# Designing a minibinder for Noggin, side chain by side chain

The target is Noggin from the pufferfish *Takifugu rubripes*: QPYYLLRPIPSDSLPIVELKEDPGPVFDPKERDLNETELKSVLGDFDSRFLSVLPPAEDGHAGNDELDDFDAQRWGGALPKEIRAVDFDAPQLGKKHKPSKKLKRRLQQWLWAYSFCPLAHAWTDLGSRFWPRFVRAGSCLSKRSCSVPEGMTCKPATSTHLTILRWRCVQRKVGLKCAWIPMQYPVITDCKCSCSG

The starting binder has 85 residues and three helices: SSEAFLEASKAFLKDLVELIFEEHKDDFDSPEELEKFLNAMKELIKSLIQYAKDRVEGDEEHDKQVEELKDTVDEEFDKKIDEIN

Backbone model:
Amino acid sequence: QPYYLLRPIPSDSLPIVELKEDPGPVFDPKERDLNETELKSVLGDFDSRFLSVLPPAEDGHAGNDELDDFDAQRWGGALPKEIRAVDFDAPQLGKKHKPSKKLKRRLQQWLWAYSFCPLAHAWTDLGSRFWPRFVRAGSCLSKRSCSVPEGMTCKPATSTHLTILRWRCVQRKVGLKCAWIPMQYPVITDCKCSCSG
Amino acid sequence: SSEAFLEASKAFLKDLVELIFEEHKDDFDSPEELEKFLNAMKELIKSLIQYAKDRVEGDEEHDKQVEELKDTVDEEFDKKIDEIN
């Protein structure tokens, strides 16, 4: 029987609701409850880009948002694909009259610093009561302005769901009955620039 | 305050127009070619301001401020164009 009353409600709007956990180690799975073959048969396939059974060795920024030589003063990361794709050439100017490389960099820096709402990713340890245990979660960098003129900040905008297993125990006449229950775990997928409160 | 942020943005755009003019004023054989370039840069900068606006969910006051910034771009480039004519 699904244990859906104890799982978070998926939402396209935020905030993401925290899960409540039972206290005490008696409610944790034991080594015998962590049979990988059995857990894989219950869950099925999962996307290893976003879920991991073992501690991830390093952040997988092997994705090739090639670092532009552009100075990213505002937040110190790679130039986003959206900014790199902006067309700084006016169609009627021809090659001789194109903006200089220096000017193009200034405009890219300006757009990045004041008009972009990046989604940052980090691996999060969900704890022993979840399998797979690690999730690559997203967060919005809310400390910076994202508007021109300044005044708005980045906030979570949309989310999606990953199917994972949650270890749950219920009290029965003969003692605790525990099982791995499928659940939907929400992760942030996009940020938008919004009025600050 | 929002007025202070708006005025700082206008000052930045004025400085940007100055930079564009100073870096390119001697690159052209005629004032007509420079004027064509300045008009194209004016439209490019306004399109970038619109791009930044489209990335946010602003209110009527923000929309008004964005239009004021575009007007500032028009005004500053037109000043430079008048200087070469």
């Amino acid at each position: 029987q699904p244990y859906y009353l104890l799982r978070p409600i998926p939402s396209d709007s935020l905030p993401i609701v925290e899960l409540k956990e039972d206290p005490g180690p008696v409610f944790d799975p034991k080594e015998r409850d962590l049979n990988e073959t059995e857990l894989k048969s219950v869950l099925g396939d999962f996307d290893s880009r976003f879920l991991s059974v073992l501690p991830p060795a390093e952040d997988g920024h092997a994705g090739n948002d090639e670092l532009d030589d552009f100075d990213a003063q505002r937040w110190g990361g790679a130039l986003p694909k959206e900014i790199r794709a902006v067309d700084f050439d006016a169609p009627q100017l021809g090659k001789k009259h194109k903006p200089s490389k220096k000017l193009k960099r200034r405009l890219q820096q300006w757009l990045w610093a004041y008009s972009f709402c990046p989604l940052a990713h980090a691996w999060t340890d969900l704890g022993s009561r979840f399998w797979p245990r690690f999730v690559r979660a997203g967060s919005c960098l809310s400390k910076r302005s994202c508007s021109v003129p300044e005044g708005m900040t980045c906030k979570p905008a949309t989310s999606t769901h990953l199917t994972i297993l949650r270890w749950r125990c219920v009290q029965r006449k003969v003692g605790l009955k525990c099982a791995w229950i499928p659940m939907q775990y929400p992760v942030i997928t996009d940020c938008k620039c919004s009025c600050s409160g | 305050s929002s007025e202070a942020f708006l005025e700082a943005s206008k000052a930045f755009l004025k400085d940007l127009v100055e930079l564009i003019f100073e870096e390119h004023k001697d690159d052209f054989d005629s004032p007509e070619e420079l004027e064509k370039f300045l008009n194209a840069m004016k439209e490019l900068i306004k399109s970038l301001i619109q791009y930044a606006k489209d990335r946010v969910e602003g209110d009527e006051e923000h929309d008004k401020q964005v239009e004021e910034l575009k007007d500032t771009v028009d005004e500053e480039f037109d000043k430079k164009i008048d200087e070469i004519n």

The site includes a Noggin helix bearing hydrophobic L103, L107, W110 and L111 beside positively charged K102 and R106. The binder also reaches the target's loops around H97 and P149 and its strand at K192.

All structures and outcomes here are computed predictions, not measurements. Each variant makes replacements in the incumbent, the best binder so far.

## 1. F12→Y + L19→F + M41→K

Where does this variant land relative to the starting design?

Result: Far below it in predicted binding.

In the starting binder, F12, L19 and M41 rest against Noggin's W110, R106 and P99, respectively. The variant cannot be placed reliably, so contacts do not explain the drop. Burying a charge at position 41 could be costly, but no replacement is tested alone.

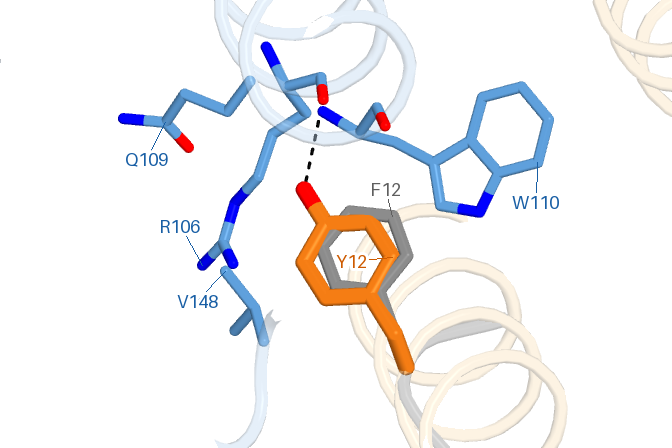
F12→Y with the old binder laid onto the new pose: old side chain gray, new one orange, and target R106, Q109, W110 and V148 blue. Only one of the repeated predictions is pictured each time, with dashes for its possible hydrogen bonds; the text goes by what most predictions agree on, which may be fewer bonds.

## 2. M41→A + I49→F + Q65→M

Is this variant predicted to be the better binder?

Result: No, it is predicted to be worse.

The original M41, I49 and Q65 meet Noggin's P99, W110 and P149, respectively. Alanine may be too short to replace methionine's packing, though without a dependable pose that remains a guess.

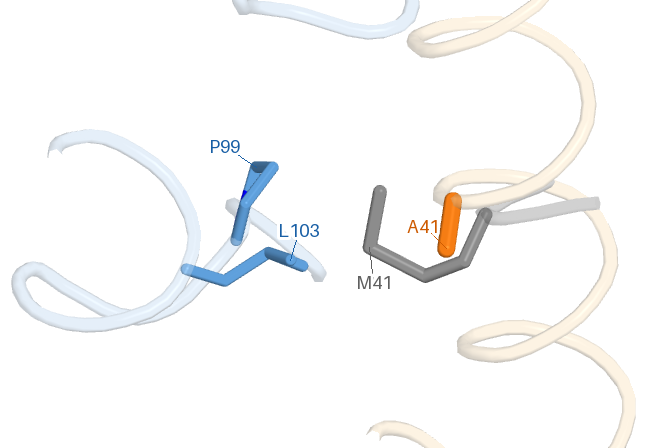
M41→A beside target P99 and L103.

## 3. E33→Y + A40→M

Does this pair enhance binding to Noggin?

Result: No, predicted binding is diminished.

Binder E33 only grazes target K96 and H97, while A40 sits against target L93. Methionine might crowd that spot, but the variant's placement is too uncertain to tell.

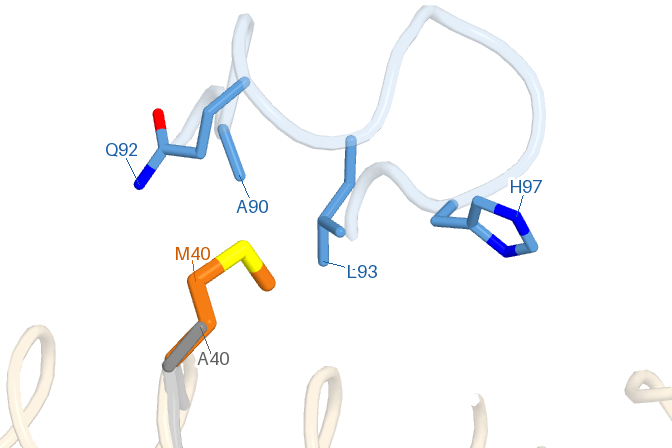
A40→M near target A90, Q92, L93 and H97, with the old binder overlaid on the new pose.

## 4. S9→Q + H24→Y + K36→E

Briefly, what do these replacements do for binding?

Result: Essentially nothing, by prediction. The starting design stays.

All three original side chains merely brush Noggin. Now Q9 hydrogen-bonds to target E150 and Y24 to target S100, while E36 remains peripheral. Binder I45 and L48 lose hydrophobic contacts, which may offset the new bonds.

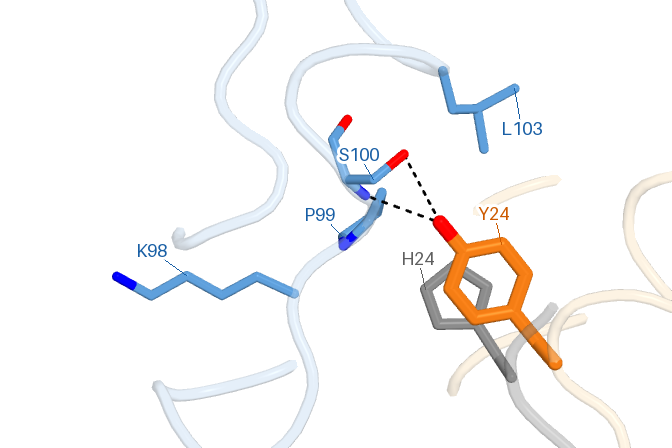
H24→Y with target K98, P99, S100 and L103.

## 5. F5→T + L19→E + F28→N

Where does this variant rank against the incumbent?

Result: Above it in predicted binding, so all three replacements carry forward.

E19 keeps leucine's packing against Noggin's R106 and adds a salt bridge, and binder D15 now pairs with that arginine too. T5 trades phenylalanine's contact with target G151 for a hydrogen bond to the target's E150 backbone. N28 loses the contact with target H97. Charge pairing plausibly helps, but its share is unknown.

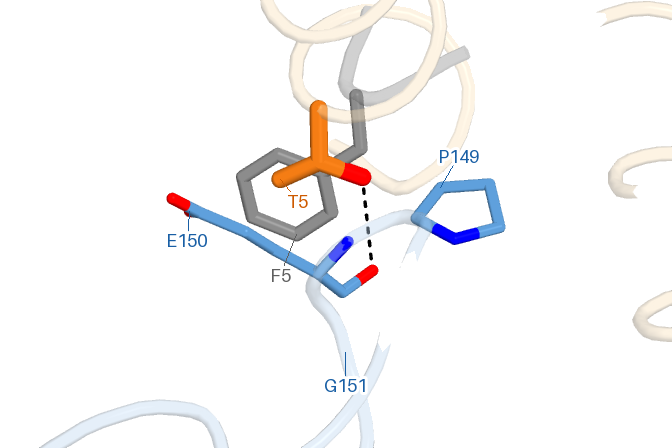
F5→T beside target P149, E150 and G151.

## 6. T5→A + N28→F

Is this pair predicted to make a better binder?

Result: Yes, and it becomes the incumbent.

Restoring F28 returns an aromatic ring to Noggin's H97. A5 still touches target E150 without threonine's hydrogen bond, and binder E23 loses its salt bridge to target K102. The recovered ring packing may outweigh those losses, or alanine may help by favoring the helix.

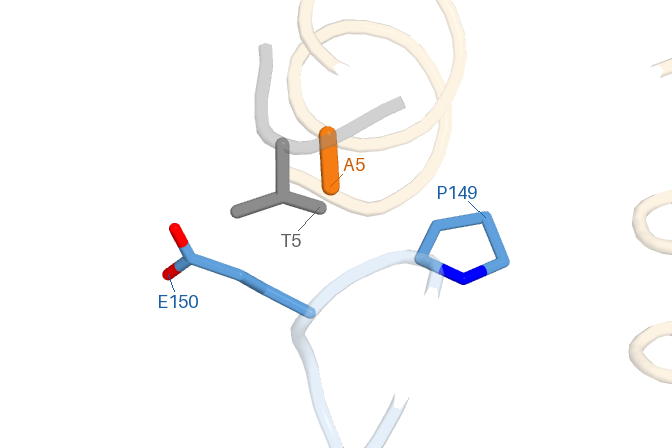
T5→A next to target P149 and E150.

## 7. E57→S + Q65→D

Is binding enhanced by this variant?

Result: No, it is diminished in the prediction.

S57 keeps the backbone hydrogen bond to Noggin's C193 and adds a hydrogen bond to its K192. D65, like glutamine, touches target P149. The contacts show no obvious cause, though removing a negative charge near the lysine or putting aspartate in a helix could hurt.

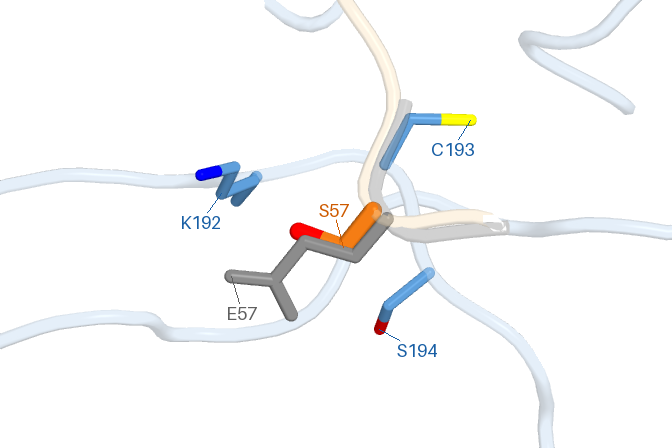
E57→S alongside target K192, C193 and S194.

## 8. L16→W + V66→F

In short, how do these larger side chains affect binding?

Result: They are predicted to impair it.

L16 lies against Noggin's R106 and L107. Tryptophan leaves the arginine and engages target L103, which loses its contact with binder I20. F66, like valine, hardly reaches target V148. The bulky indole may be disturbing its neighbors' fit.

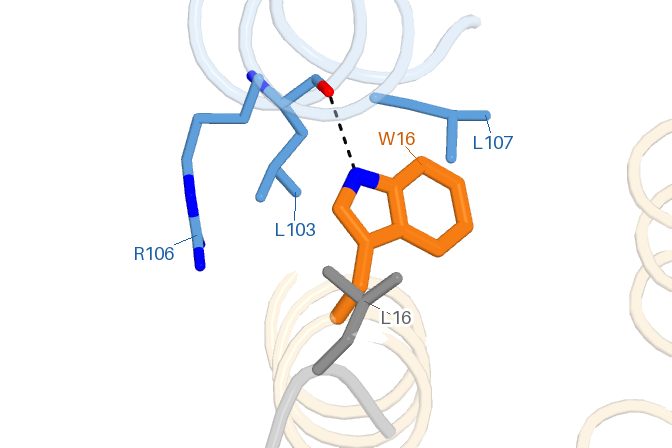
L16→W among target L103, R106 and L107.

## 9. E19→F + V56→A

Where does this pair land relative to the incumbent?

Result: Slightly above it in predicted binding, and both replacements are kept.

F19 gives up the salt bridge but spreads across Noggin's K102, L103 and R106. Lysine and arginine have long hydrocarbon stems, so a ring can suit even this charged patch. A56 retains valine's contacts with target M152 and C193 but not S147. F19 also appeared in variant 1, which suggests it was not the sole problem there.

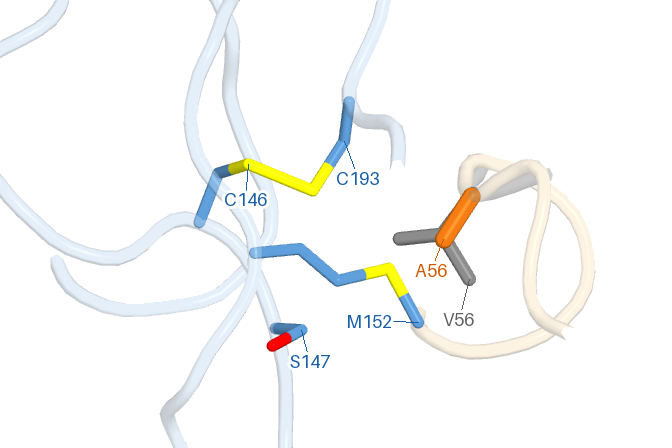
V56→A near target C146, S147, M152 and C193.

## 10. F12→Y + D15→S + Y51→F

Is this variant expected to bind better?

Result: No, it is predicted to be comparable, and the incumbent stays.

Y12 sits on Noggin's W110 as phenylalanine did. S15 loses the salt bridge to target R106, while F51 keeps target L111 and adds F116, so gains and losses may cancel. With Y12 tolerated here, M41→K becomes the likeliest suspect in variant 1.

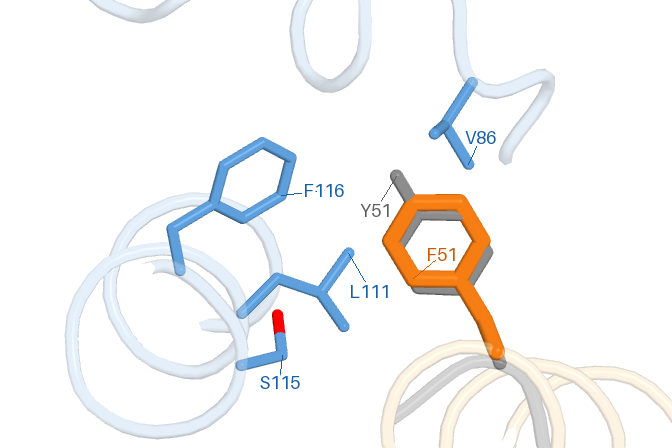
Y51→F with target V86, L111, S115 and F116.

## 11. R55→Y + G58→V + V66→M

Do these replacements enhance binding?

Result: No, modelled binding is diminished.

R55 hydrogen-bonds to the backbone of Noggin's S115. Tyrosine bonds to its C117 backbone instead and packs more widely. V58 and M66 firm up faint contacts with target M152 and V148, but binder A5, L13 and L44 lose packing. Extra bulk around the binder's loop may unsettle the rest of the interface.

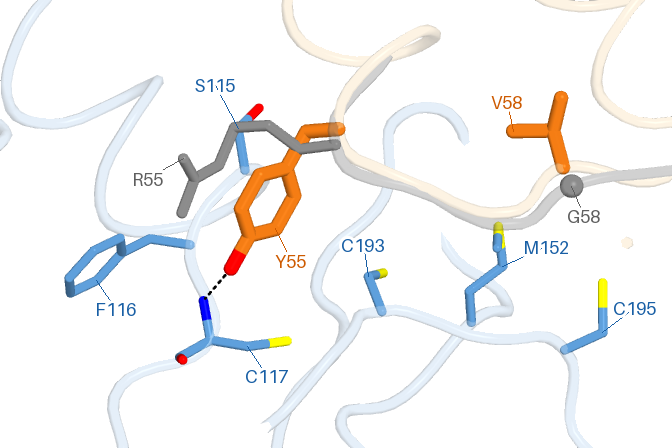
R55→Y + G58→V amid target S115, F116, C117, M152, C193 and C195.

## 12. S9→E + F21→Y + I49→L

Briefly, what happens to binding with this set?

Result: No real change is predicted, so it is not kept.

Position 9 moves from Noggin's P149 to its V148 and gains a hydrogen bond to its W110. L49 meets that tryptophan as isoleucine did, and neither ring at position 21 holds a lasting target contact. New salt bridges elsewhere may balance lost hydrophobic packing.

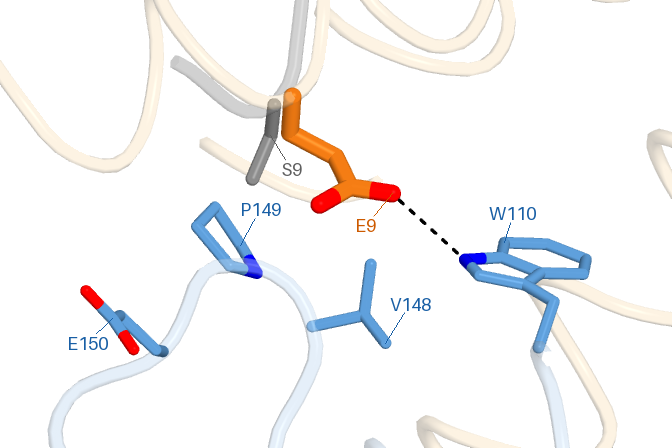
S9→E near target W110, V148, P149 and E150.

## 13. F19→Y + I49→F

Where does this variant stand against the incumbent?

Result: On par in predicted binding, and the incumbent remains.

Y19 hydrogen-bonds to Noggin's R106 but no longer touches its K102, and binder D15 loses its salt bridge to the arginine. This looks like an even trade. F49 preserves the contact with target W110, suggesting that several hydrophobic shapes fit there.

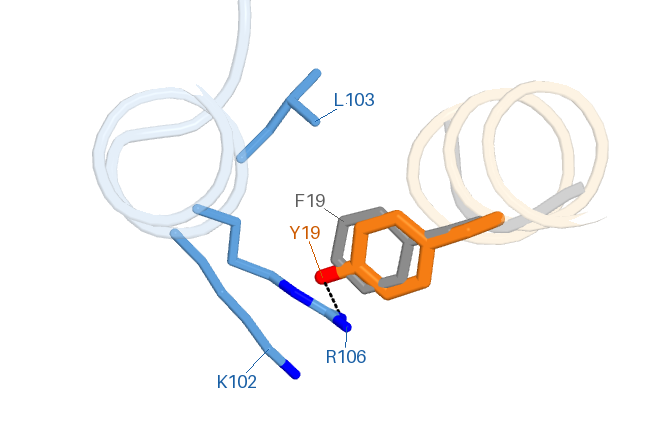
F19→Y against target K102, L103 and R106.

## 14. S9→Y + A56→M + E57→I

Is this combination predicted to be the better binder?

Result: No, it is predicted to be worse.

Y9 adds hydrogen bonds to Noggin's S147 and V148, and M56 swaps target C193 for Y114. I57 keeps its backbone bond but cannot form glutamate's salt bridge with target K192. As in variant 7, losing E57 accompanies a decline, hinting that its charge matters, although neither variant isolates it.

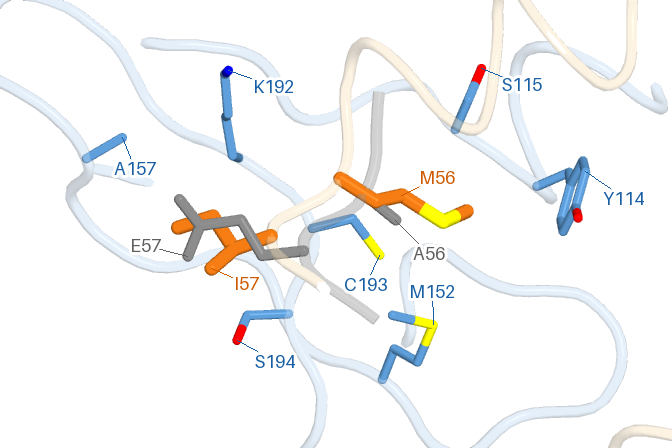
A56→M + E57→I with target Y114, M152, K192 and C193.

## 15. I45→V + Y51→F + A52→M

Is binding to Noggin enhanced by this trio?

Result: Yes, predicted binding is slightly enhanced, giving a new incumbent.

A52 scarcely reaches Noggin's S115, whereas methionine touches its W110, L111, Y114, S115 and V148. The long, flexible chain appears to fill an unused, largely hydrophobic hollow. Position 45 shifts from target L107 to W110, and F51 adds target V86, so either may contribute too.

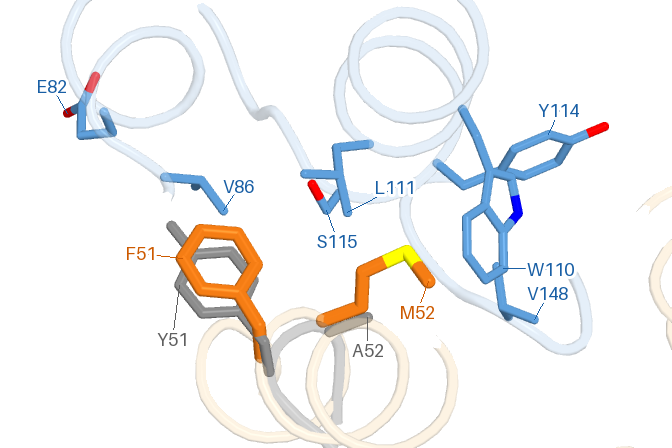
Y51→F + A52→M among target V86, W110, L111, Y114, S115 and V148.

## 16. K36→D + Q65→L

In brief, what does this pair do for binding?

Result: It has no appreciable predicted effect and is not kept.

Position 36 only skims Noggin's L93, whichever charge it carries. L65 rests on target P149 as glutamine did, apparently gaining little from being more hydrophobic. Some nearby contacts disappear without a clear cost.

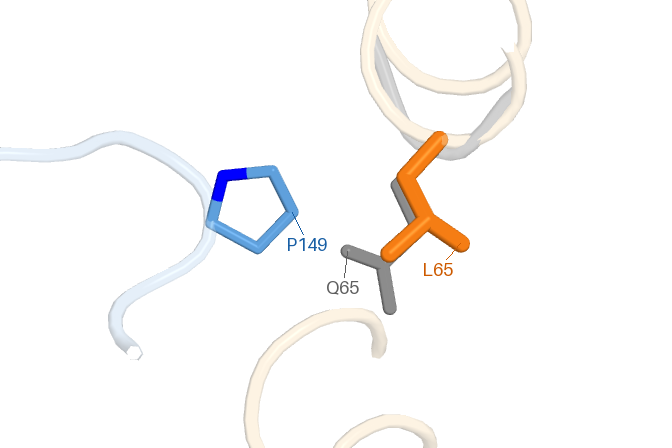
Q65→L beside target P149.

## 17. S9→E + M52→A

Where does this variant fall relative to the incumbent?

Result: Slightly below it in predicted binding.

Of methionine's partners, A52 keeps only Noggin's V148. E9 again leaves target P149 and hydrogen-bonds to target W110. Since S9→E was part of a neutral set in variant 12, the emptied hollow is the likelier cause.

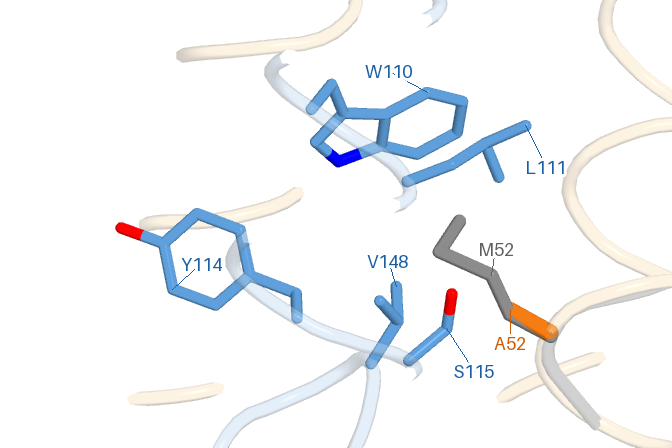
M52→A with target W110, L111, Y114, S115 and V148.

## What Noggin wants from a binder

The best design overall is variant 15: SSEAALEASKAFLKDLVEFIFEEHKDDFDSPEELEKFLNAMKELVKSLIQFMKDRAEGDEEHDKQVEELKDTVDEEFDKKIDEIN

It differs from the start by F5→A + L19→F + I45→V + Y51→F + A52→M + V56→A. It is predicted to bind far better, with moderate confidence in the modelled interface.

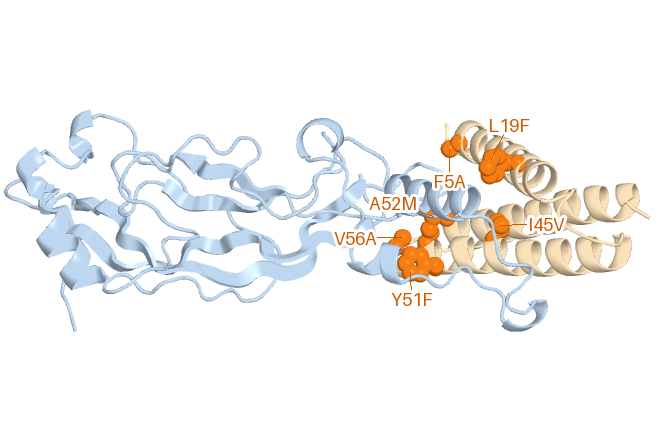
The final complex, with Noggin pale blue, the binder pale orange and side chains that differ from the start as orange spheres.

The predictions favor a broad hydrophobic face against Noggin's helix. Binder F12, L13, L16, V45, L48 and I49 surround target W110, and methionine at position 52 extends that surface toward target Y114 and V148. An aromatic ring at position 19 suits the patch around target L103 and R106, while F28 and F37 cover target H97.

At the edges, the favored designs pair binder D15 with target R106, though that bridge appears negotiable, and keep E57 beside target K192, its backbone bonded to target C193. Small side chains suffice at binder positions 5 and 56, and position 36 tolerates either charge.

The predictions disfavor variants that replace M41 with lysine or alanine, remove the acid at 57, or add bulk at 16, 40 or 56 to 58. These replacements all came in groups, so each warning is an inference. Extra local contacts are not enough: the predictions seem to favor side chains that fill available space while leaving the surrounding packing intact.